# Refining a nanobody against a META domain-containing protein

The surface this nanobody covers is built from β-strands, with loops and a stretch of helix alongside, and it mixes exposed hydrophobic side chains with charged ones. It belongs to a META domain-containing protein from Stappiaceae, and the sequence used may be a single domain of that protein. All structures and binding outcomes here are computed, and none has been measured.

Target sequence: MRKYVRLRWLMSACLVSALGAFSSAPADAQDAEVPLDLLGNWKAETIDGTPVAADVVTLLEFEEAGTVDGNGGCNQIFGPLRTEGRNIRIGPLSVTRKACPPDVLNQEKAFLKALNATRDFKKLPAEGALLLLDGQGTEVGRFVYAD

Starting nanobody (VHH, 126 residues): QVQLQESGGGLVQAGGSLRLSCAASGSISPNQLMGWYRQAPGKEREFVAGIASARFIEYADSVKGRFTISRDNAKNTVYLQMNSLKPEDTAVYYCAVGDPDLDTYFLDDADSYGYWGQGTQVTVSS

This is the structural model for those sequences.
């Protein structure tokens, strides 16, 4: 379940005492910066349809503060997670520059590209999986809970 | 547009300390990359330190252990505490803020930064 809603009560002072005053339903809480279903630590299984190499661990954490933290297999990553209407946006991402084998760095580059393309997500509770989706609804990443 | 104003530069003897400040005005994200570069006469501008968050910080090897970068998001201000200063630290110091139009930042890559201050002189005498 997603909560993106910021509601402000507009209260007008009324000169007239109103019995059983009709008030708007209370607004939900303040703006939600991070959908609750997205929170937690995630381990990538596929990036843009390609399985993550068996000896590479790619991690992603979404935090309540509206941040993304993680590791692309070689380098740490950090940046904002923002909502835009009903969609999400990740980045710009700060990335460290450690040296790693080219295949690891190429997979990391694909991961960063997938994060930049992300506009939406979908939970698959039966599988314990999180999908990241681009603006066309195409799966760009598949994740499971990390320990 | 972002405007950057450095302060805190000056003349100090070797072994001394200075604290640079850089206030940013305009639209800046609390998680946007901020950093410090420096340029000595006749040399290329070089990375000093960058910060994306309190837990995501990088330093140039030449300043590790002596310099500390920090930020105050409420004031949109980045700081550089410079201890154990050496004559080699003499330079104009520039603060910088990440280019919001980029997808990816590398803290030590000048191309990641889209806004630059006018600089403040730091001079370390022997």
């Amino acid at each position: 379940m997603r909560k993106y809603v910021r509601l402000r009560w507009l209260m007008s002072a009324c000169l007239v005492s109103a019995l059983g005053a009709f008030s708007s339903a209370p607004a939900d809480a303040q703006d939600a910066e991070v959908p609750l279903d997205l929170l937690g630590n995630w381990k990538a299984e596929t990036i843009d349809g390609t399985p993550v190499a068996a000896d590479v661990v790619t991690l992603l954490e979404f935090e309540e503060a509206g941040t993304v933290d993680g590791n692309g297999g070689c380098n740490q990553i950090f940046g904002p997670l923002r909502t835009e209407g009903r969609n999400i946006r990740i980045g710009p991402l700060s990335v460290t520059r450690k040296a790693c084998p080219p295949d690891v760095l190429n997979q990391e580059k694909a991961f960063l590209k997938a994060l930049n393309a992300t506009r939406d997500f979908k939970k698959l509770p039966a599988e314990g999986a999180l999908l990241l989706l681009d603006g066309q609804g195409t799966e760009v990443g598949r994740f499971v809970y990390a320990d | 547009q972002v405007q950057l104003q450095e302060s805190g530069g000056g003349l100090v003897q070797a072994g001394g300390s200075l604290r640079l400040s850089c206030a940013a005005s305009g639209s800046i994200s609390p998680n946007q990359l901020m950093g410090w570069y420096r340029q000595a006469p006749g040399k290329e501008r070089e990375f000093v330190a960058g910060i994306a968050s309190a837990r995501f910080i990088e330093y140039a090897d030449s300043v590790k252990g002596r310099f500390t970068i920090s930020r105050d998001n409420a004031k949109n201000t980045v700081y550089l505490q410079m201890n154990s200063l050496k004559p080699e630290d003499t330079a104009v110091y520039y603060c910088a803020v990440g280019d919001p139009d980029l997808d990816t930042y590398f803290l030590d890559d000048a191309d990641s930064y889209g806004y630059w201050g006018q600089g403040t002189q730091v001079t370390v005498s022997s």

Residues are numbered sequentially along each chain, not by an antibody scheme. In the starting model, the binder's CDR1 and CDR2 gather around target F78. CDR3 runs along the target strand from L93 to V95, forming backbone hydrogen bonds with it, and also reaches target R97 and N116.

Each trial mutates the binder and compares the result with the parent, meaning the best design so far.

## 1. R55G/L107N

The R55G/L107N variant, modelled in complex with the target, is seemingly a far weaker binder. In the parent, R55 of CDR2 lies at the edge of contact with the target's acidic E63 and D69, while L107 of CDR3 rests against target S94. The variant cannot be placed reliably on the target, so there are no new contacts to interpret.

Glycine removes a positive charge near an acidic patch and makes the backbone more flexible, and asparagine puts a polar group where a hydrophobic one lay. Either could be responsible. The starting design remains the parent.

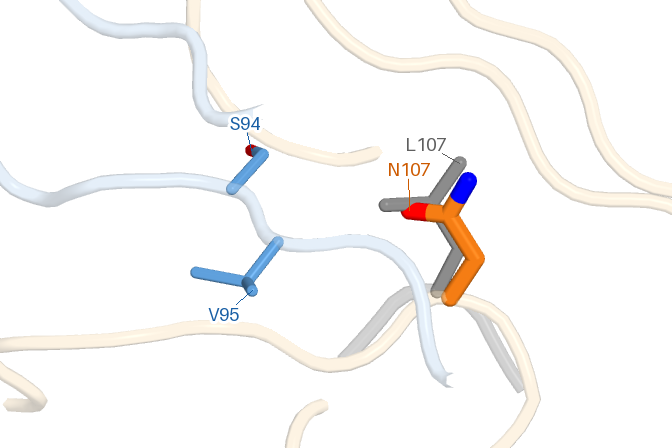
L107N beside target S94 and V95, with the old side chain in gray, the new one in orange and target residues in blue. The close-ups each come from a single predicted structure, whose polar contacts are dashed; the discussion ignores those that don't recur across predictions.

## 2. L102R/F106Y

L102R/F106Y, applied to this binder, is predicted to yield binding about equal to the parent's. Both positions are in CDR3. Residue 102 only grazes target P92, whether it is leucine or arginine, and Y106 lies against target V95 and R97 just as F106 does.

A peripheral position can plausibly take a new charge, and tyrosine keeps the aromatic ring of phenylalanine. Neither mutation is carried forward.

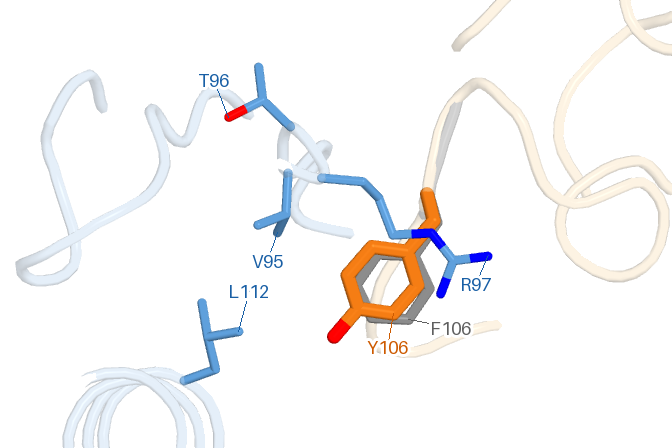
F106Y near target V95, T96, R97 and L112, with the old binder superimposed on the new pose.

## 3. F56L

The interaction between the target and the F56L variant is predicted to be essentially unaffected. F56 of CDR2 spans two target segments, Q76 to F78 and S94 to T96. The smaller leucine keeps only Q76 and S94.

Shedding that much contact at no clear cost suggests that the ring contributes less than its footprint implies. The parent is unchanged.

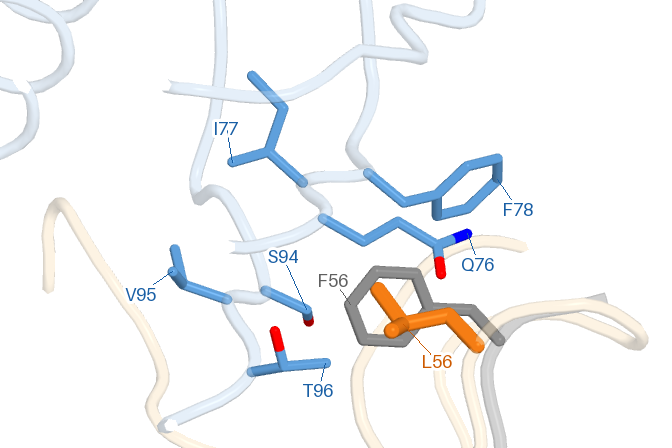
F56L among target Q76, I77, F78, S94, V95 and T96.

## 4. T104I

The T104I variant is, in the model, a stronger binder. T104 of CDR3 touches target V95. Isoleucine keeps that contact and extends to L112 on the target's helix.

Both threonine and isoleucine branch at the β-carbon, but isoleucine replaces the hydroxyl with a longer hydrocarbon arm. That probably suits a site lined by valine and leucine. T104I becomes the parent.

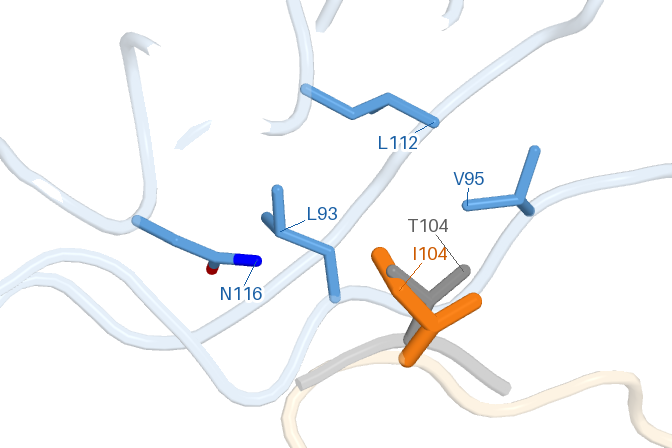
T104I with target L93, V95, L112 and N116.

## 5. I104M

I104M is expected to yield a looser binder than the new parent. Methionine still meets target V95 but loses L112. The binder also settles differently, and its A52 comes away from target F78.

Methionine is hydrophobic too, so the difference may lie in shape: a flexible, unbranched chain may fill this site less well than compact isoleucine. I104 stays.

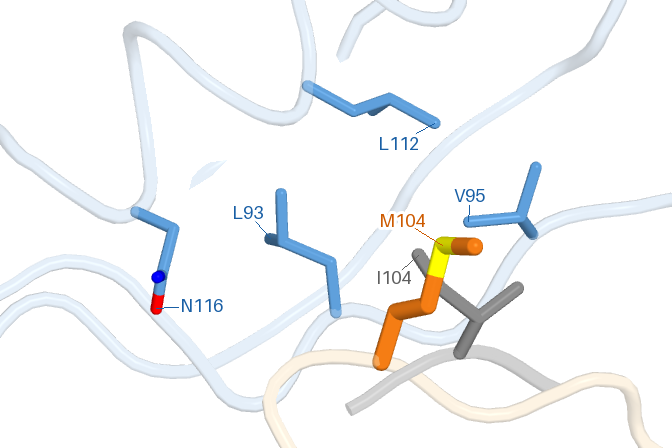
I104M with target L93, V95, L112 and N116.

## 6. F106Y

The modelled interaction with the target is about the same for the F106Y variant as for the parent. Although the binder moves somewhat, the ring at 106 remains against target V95 and R97.

This trial isolates a mutation previously seen with L102R, and the added hydroxyl appears to be tolerated without being useful. The parent keeps F106.

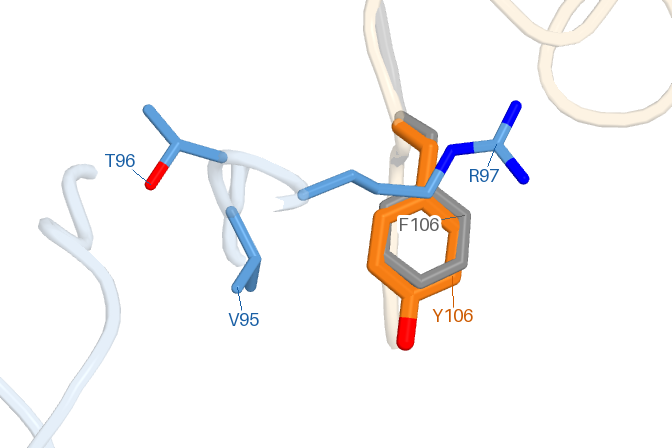
F106Y beside target V95, T96 and R97.

## 7. Y105F/F106Y

Modelled with the target, the Y105F/F106Y variant appears to be a weaker binder. Like Y105, F105 lies against target P92 and S94 and makes backbone hydrogen bonds with L93 and V95. Position 106 keeps its partners. The binder even gains a backbone hydrogen bond from L107 to target V95 and a contact between D109 and target R97.

F106Y alone is neutral on this parent, so suspicion falls on Y105F or on the combination. The contacts do not explain the decline, and the pair is dropped.

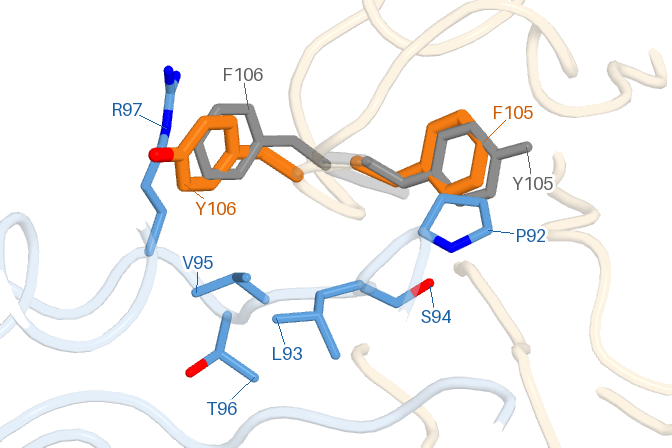
Y105F/F106Y along the target segment from P92 to R97.

## 8. S53R/D103V

S53R/D103V is predicted to yield a much looser binder. In CDR2, R53 keeps the serine's contact with target F78 and adds a salt bridge to target D69. In CDR3, V103 preserves the aspartate's backbone hydrogen bond with target L93 and its contact with N116.

These contacts do not account for the loss. Arginine may be too bulky beside F78, or valine may be a poor neighbor for the polar N116, but the two effects cannot be separated here. A new salt bridge evidently does not guarantee a better prediction, and the parent stands.

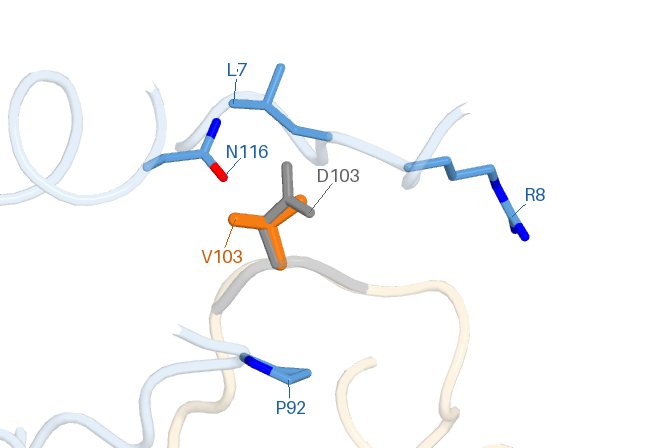
D103V with target L7, R8, P92 and N116, with the old binder superimposed on the new pose.

## 9. Y105N

The predicted interaction between the target and the Y105N variant suffers badly. Asparagine retains the backbone hydrogen bonds with target L93 and V95, but the tyrosine's contacts with P92 and S94 disappear.

Backbone pairing therefore seems insufficient at this position. A short, polar side chain probably leaves the nonpolar ring of target P92 uncovered. Y105 is retained.

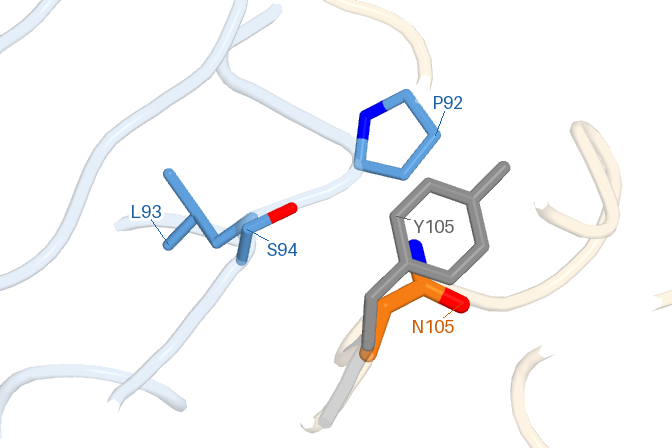
Y105N beside target P92, L93 and S94.

## 10. I104Q

In the computed complex, the I104Q variant is seemingly a weaker binder. Where isoleucine sits firmly against target V95 and L112, glutamine only brushes P92, L93, V95 and L112, and the binder's placement changes.

A polar amide is likely a poor match for these hydrophobic neighbors. Together with the threonine and methionine results, this suggests that position 104 benefits from being both nonpolar and branched. The parent keeps I104.

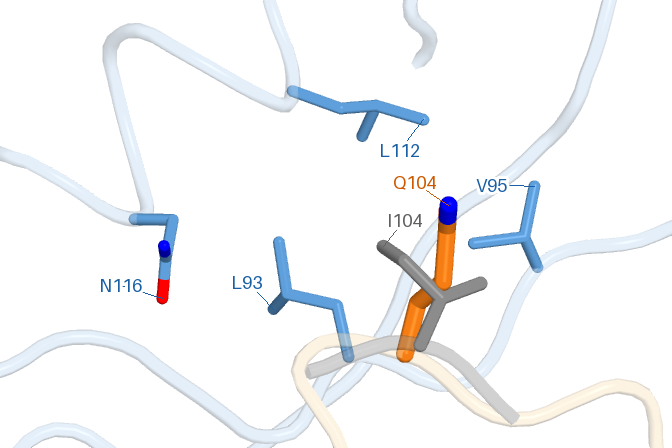
I104Q with target L93, V95, L112 and N116.

## 11. S53W

S53W, applied to the parent, yields a far looser binder in the prediction. Serine touches only target F78, whereas tryptophan also reaches T67 and P80. The binder repositions as well. Its N31 moves from target F78 to P80, A52 loses F78, and Y105 loses S94, while R55 picks up F78 and D108 gains contact with R97.

The large ring appears to win its own contacts by displacing its neighbors. Both variants with a bulky residue at 53 fare very poorly, though only this one isolates the position. S53 stays.

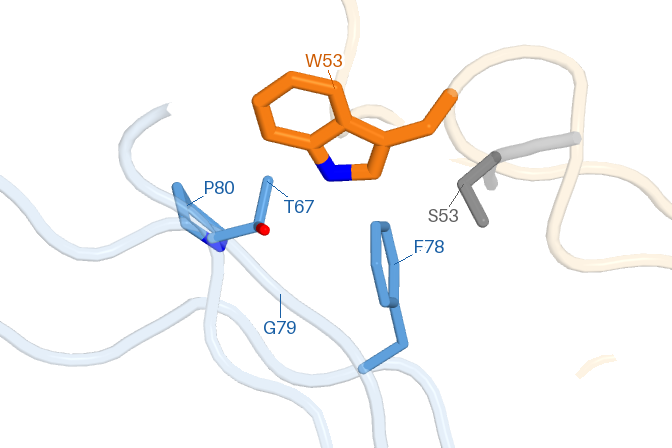
S53W with target T67, F78, G79 and P80.

## 12. N31T/Y105L

The interaction between the target and the N31T/Y105L variant is predicted to benefit. In CDR1, N31 touches only target F78, while T31 extends along the strand to G79 and P80. In CDR3, L105 gives up target S94 but keeps P92 and the backbone hydrogen bonds with L93 and V95. The neighboring I104 gains contact with target L93.

Threonine's methyl group may suit the largely nonpolar stretch from F78 to P80, and leucine covers P92 where asparagine does not. Neither mutation is tested alone, so the credit belongs to the pair. Both join T104I in the new parent.

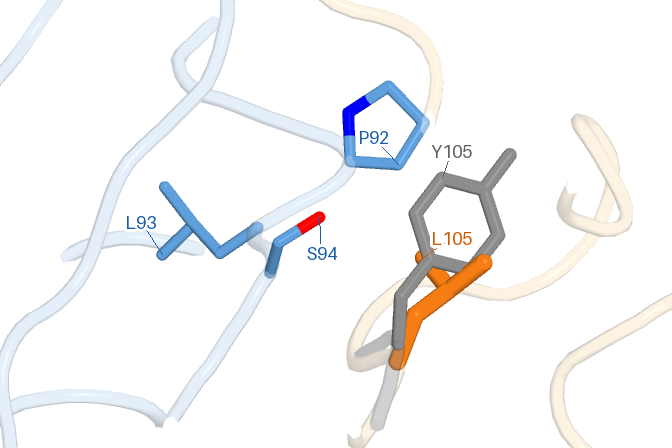
Y105L beside target P92, L93 and S94.

## 13. F56E

The F56E variant, modelled on the target, seems no different as a binder. Glutamate keeps the phenylalanine's contacts with target Q76, I77 and F78 but loses those with S94 to T96. Elsewhere, binder R55 forms a salt bridge with target E61, and binder E58 hydrogen-bonds to the backbone of target R97.

These polar gains may offset the lost packing. Once again an aromatic ring seems dispensable at 56, but the mutation brings no advantage and is not kept.

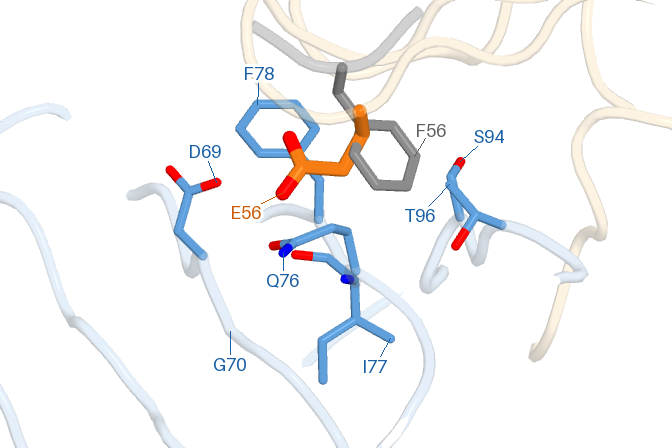
F56E with target D69, G70, Q76, I77, F78, S94 and T96.

## 14. F56L

F56L, applied to the current parent, is computed to yield a tighter binder. Leucine releases target S94 and V95 while holding Q76, I77, F78 and T96.

The same mutation is neutral in trial 3, where leucine reaches only Q76 and S94. The parent has since acquired T104I, N31T and Y105L, which may let leucine seat better against the strand carrying F78. The contacts alone do not show why it surpasses phenylalanine, but a mutation's value can clearly depend on its background. F56L is carried forward.

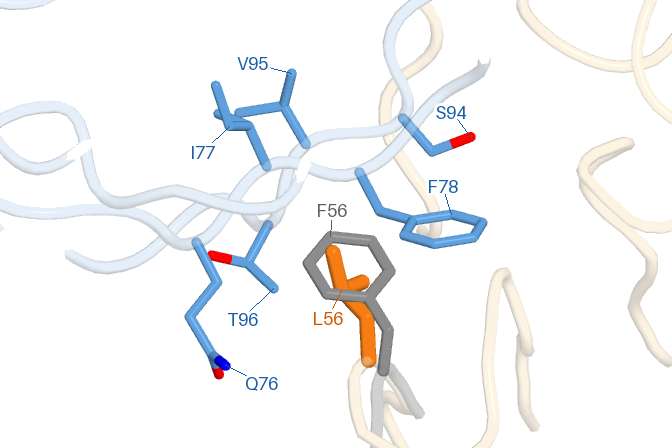
F56L among target Q76, I77, F78, S94, V95 and T96.

## 15. D103N

The interaction between the target and the D103N variant is expected to remain about the same. Asparagine keeps the backbone hydrogen bond with target L93 and the contact with N116, and binder I104 regains contact with target L112.

Because the two side chains are similar in shape, the result suggests that the negative charge at 103 is not essential. The parent keeps D103.

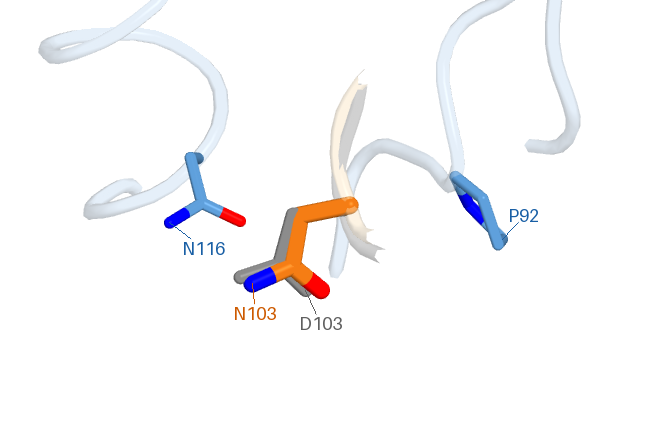
D103N beside target P92 and N116.

## The resulting design

The best design carries N31T/F56L/T104I/Y105L. It is predicted to bind far better than the starting nanobody, and its interface is modelled with confidence.

Final sequence: QVQLQESGGGLVQAGGSLRLSCAASGSISPTQLMGWYRQAPGKEREFVAGIASARLIEYADSVKGRFTISRDNAKNTVYLQMNSLKPEDTAVYYCAVGDPDLDILFLDDADSYGYWGQGTQVTVSS

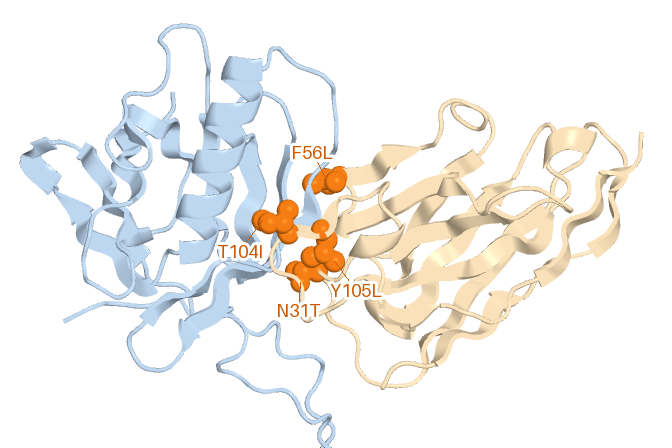
The whole final complex, with the target in pale blue, the binder in pale orange and the side chains that differ from the start as orange spheres.

## What this target wants from a binder

The predictions favor a CDR3 that pairs with the target's backbone, through binder 103 and 105 at target L93, and binder 105 and 107 at target V95. Around that pairing they favor nonpolar side chains. Isoleucine does best of the residues tried at 104. It lies against target L93 in the final model, and against V95 and L112 in earlier ones. Position 105 does well with tyrosine or, alongside T31, leucine covering target P92. Position 106 accepts phenylalanine or tyrosine against V95 and R97, and 103 accepts aspartate or asparagine beside N116.

Around target F78, the predictions favor modest side chains: threonine at 31 (tested only with L105), serine at 53, and leucine at 56 once the other mutations are present. Charged contacts flank this core in the final model, with binder R55 bridging to target E63 and D69 and binder D108 to target R97, although neither is tested alone.

The predictions disfavor bulk at 53, methionine or glutamine at 104, asparagine at 105, and the pairs R55G/L107N, S53R/D103V and Y105F/F106Y. Added contacts alone are an unreliable guide on this surface, where a side chain that fits without unsettling its neighbors tends to fare better.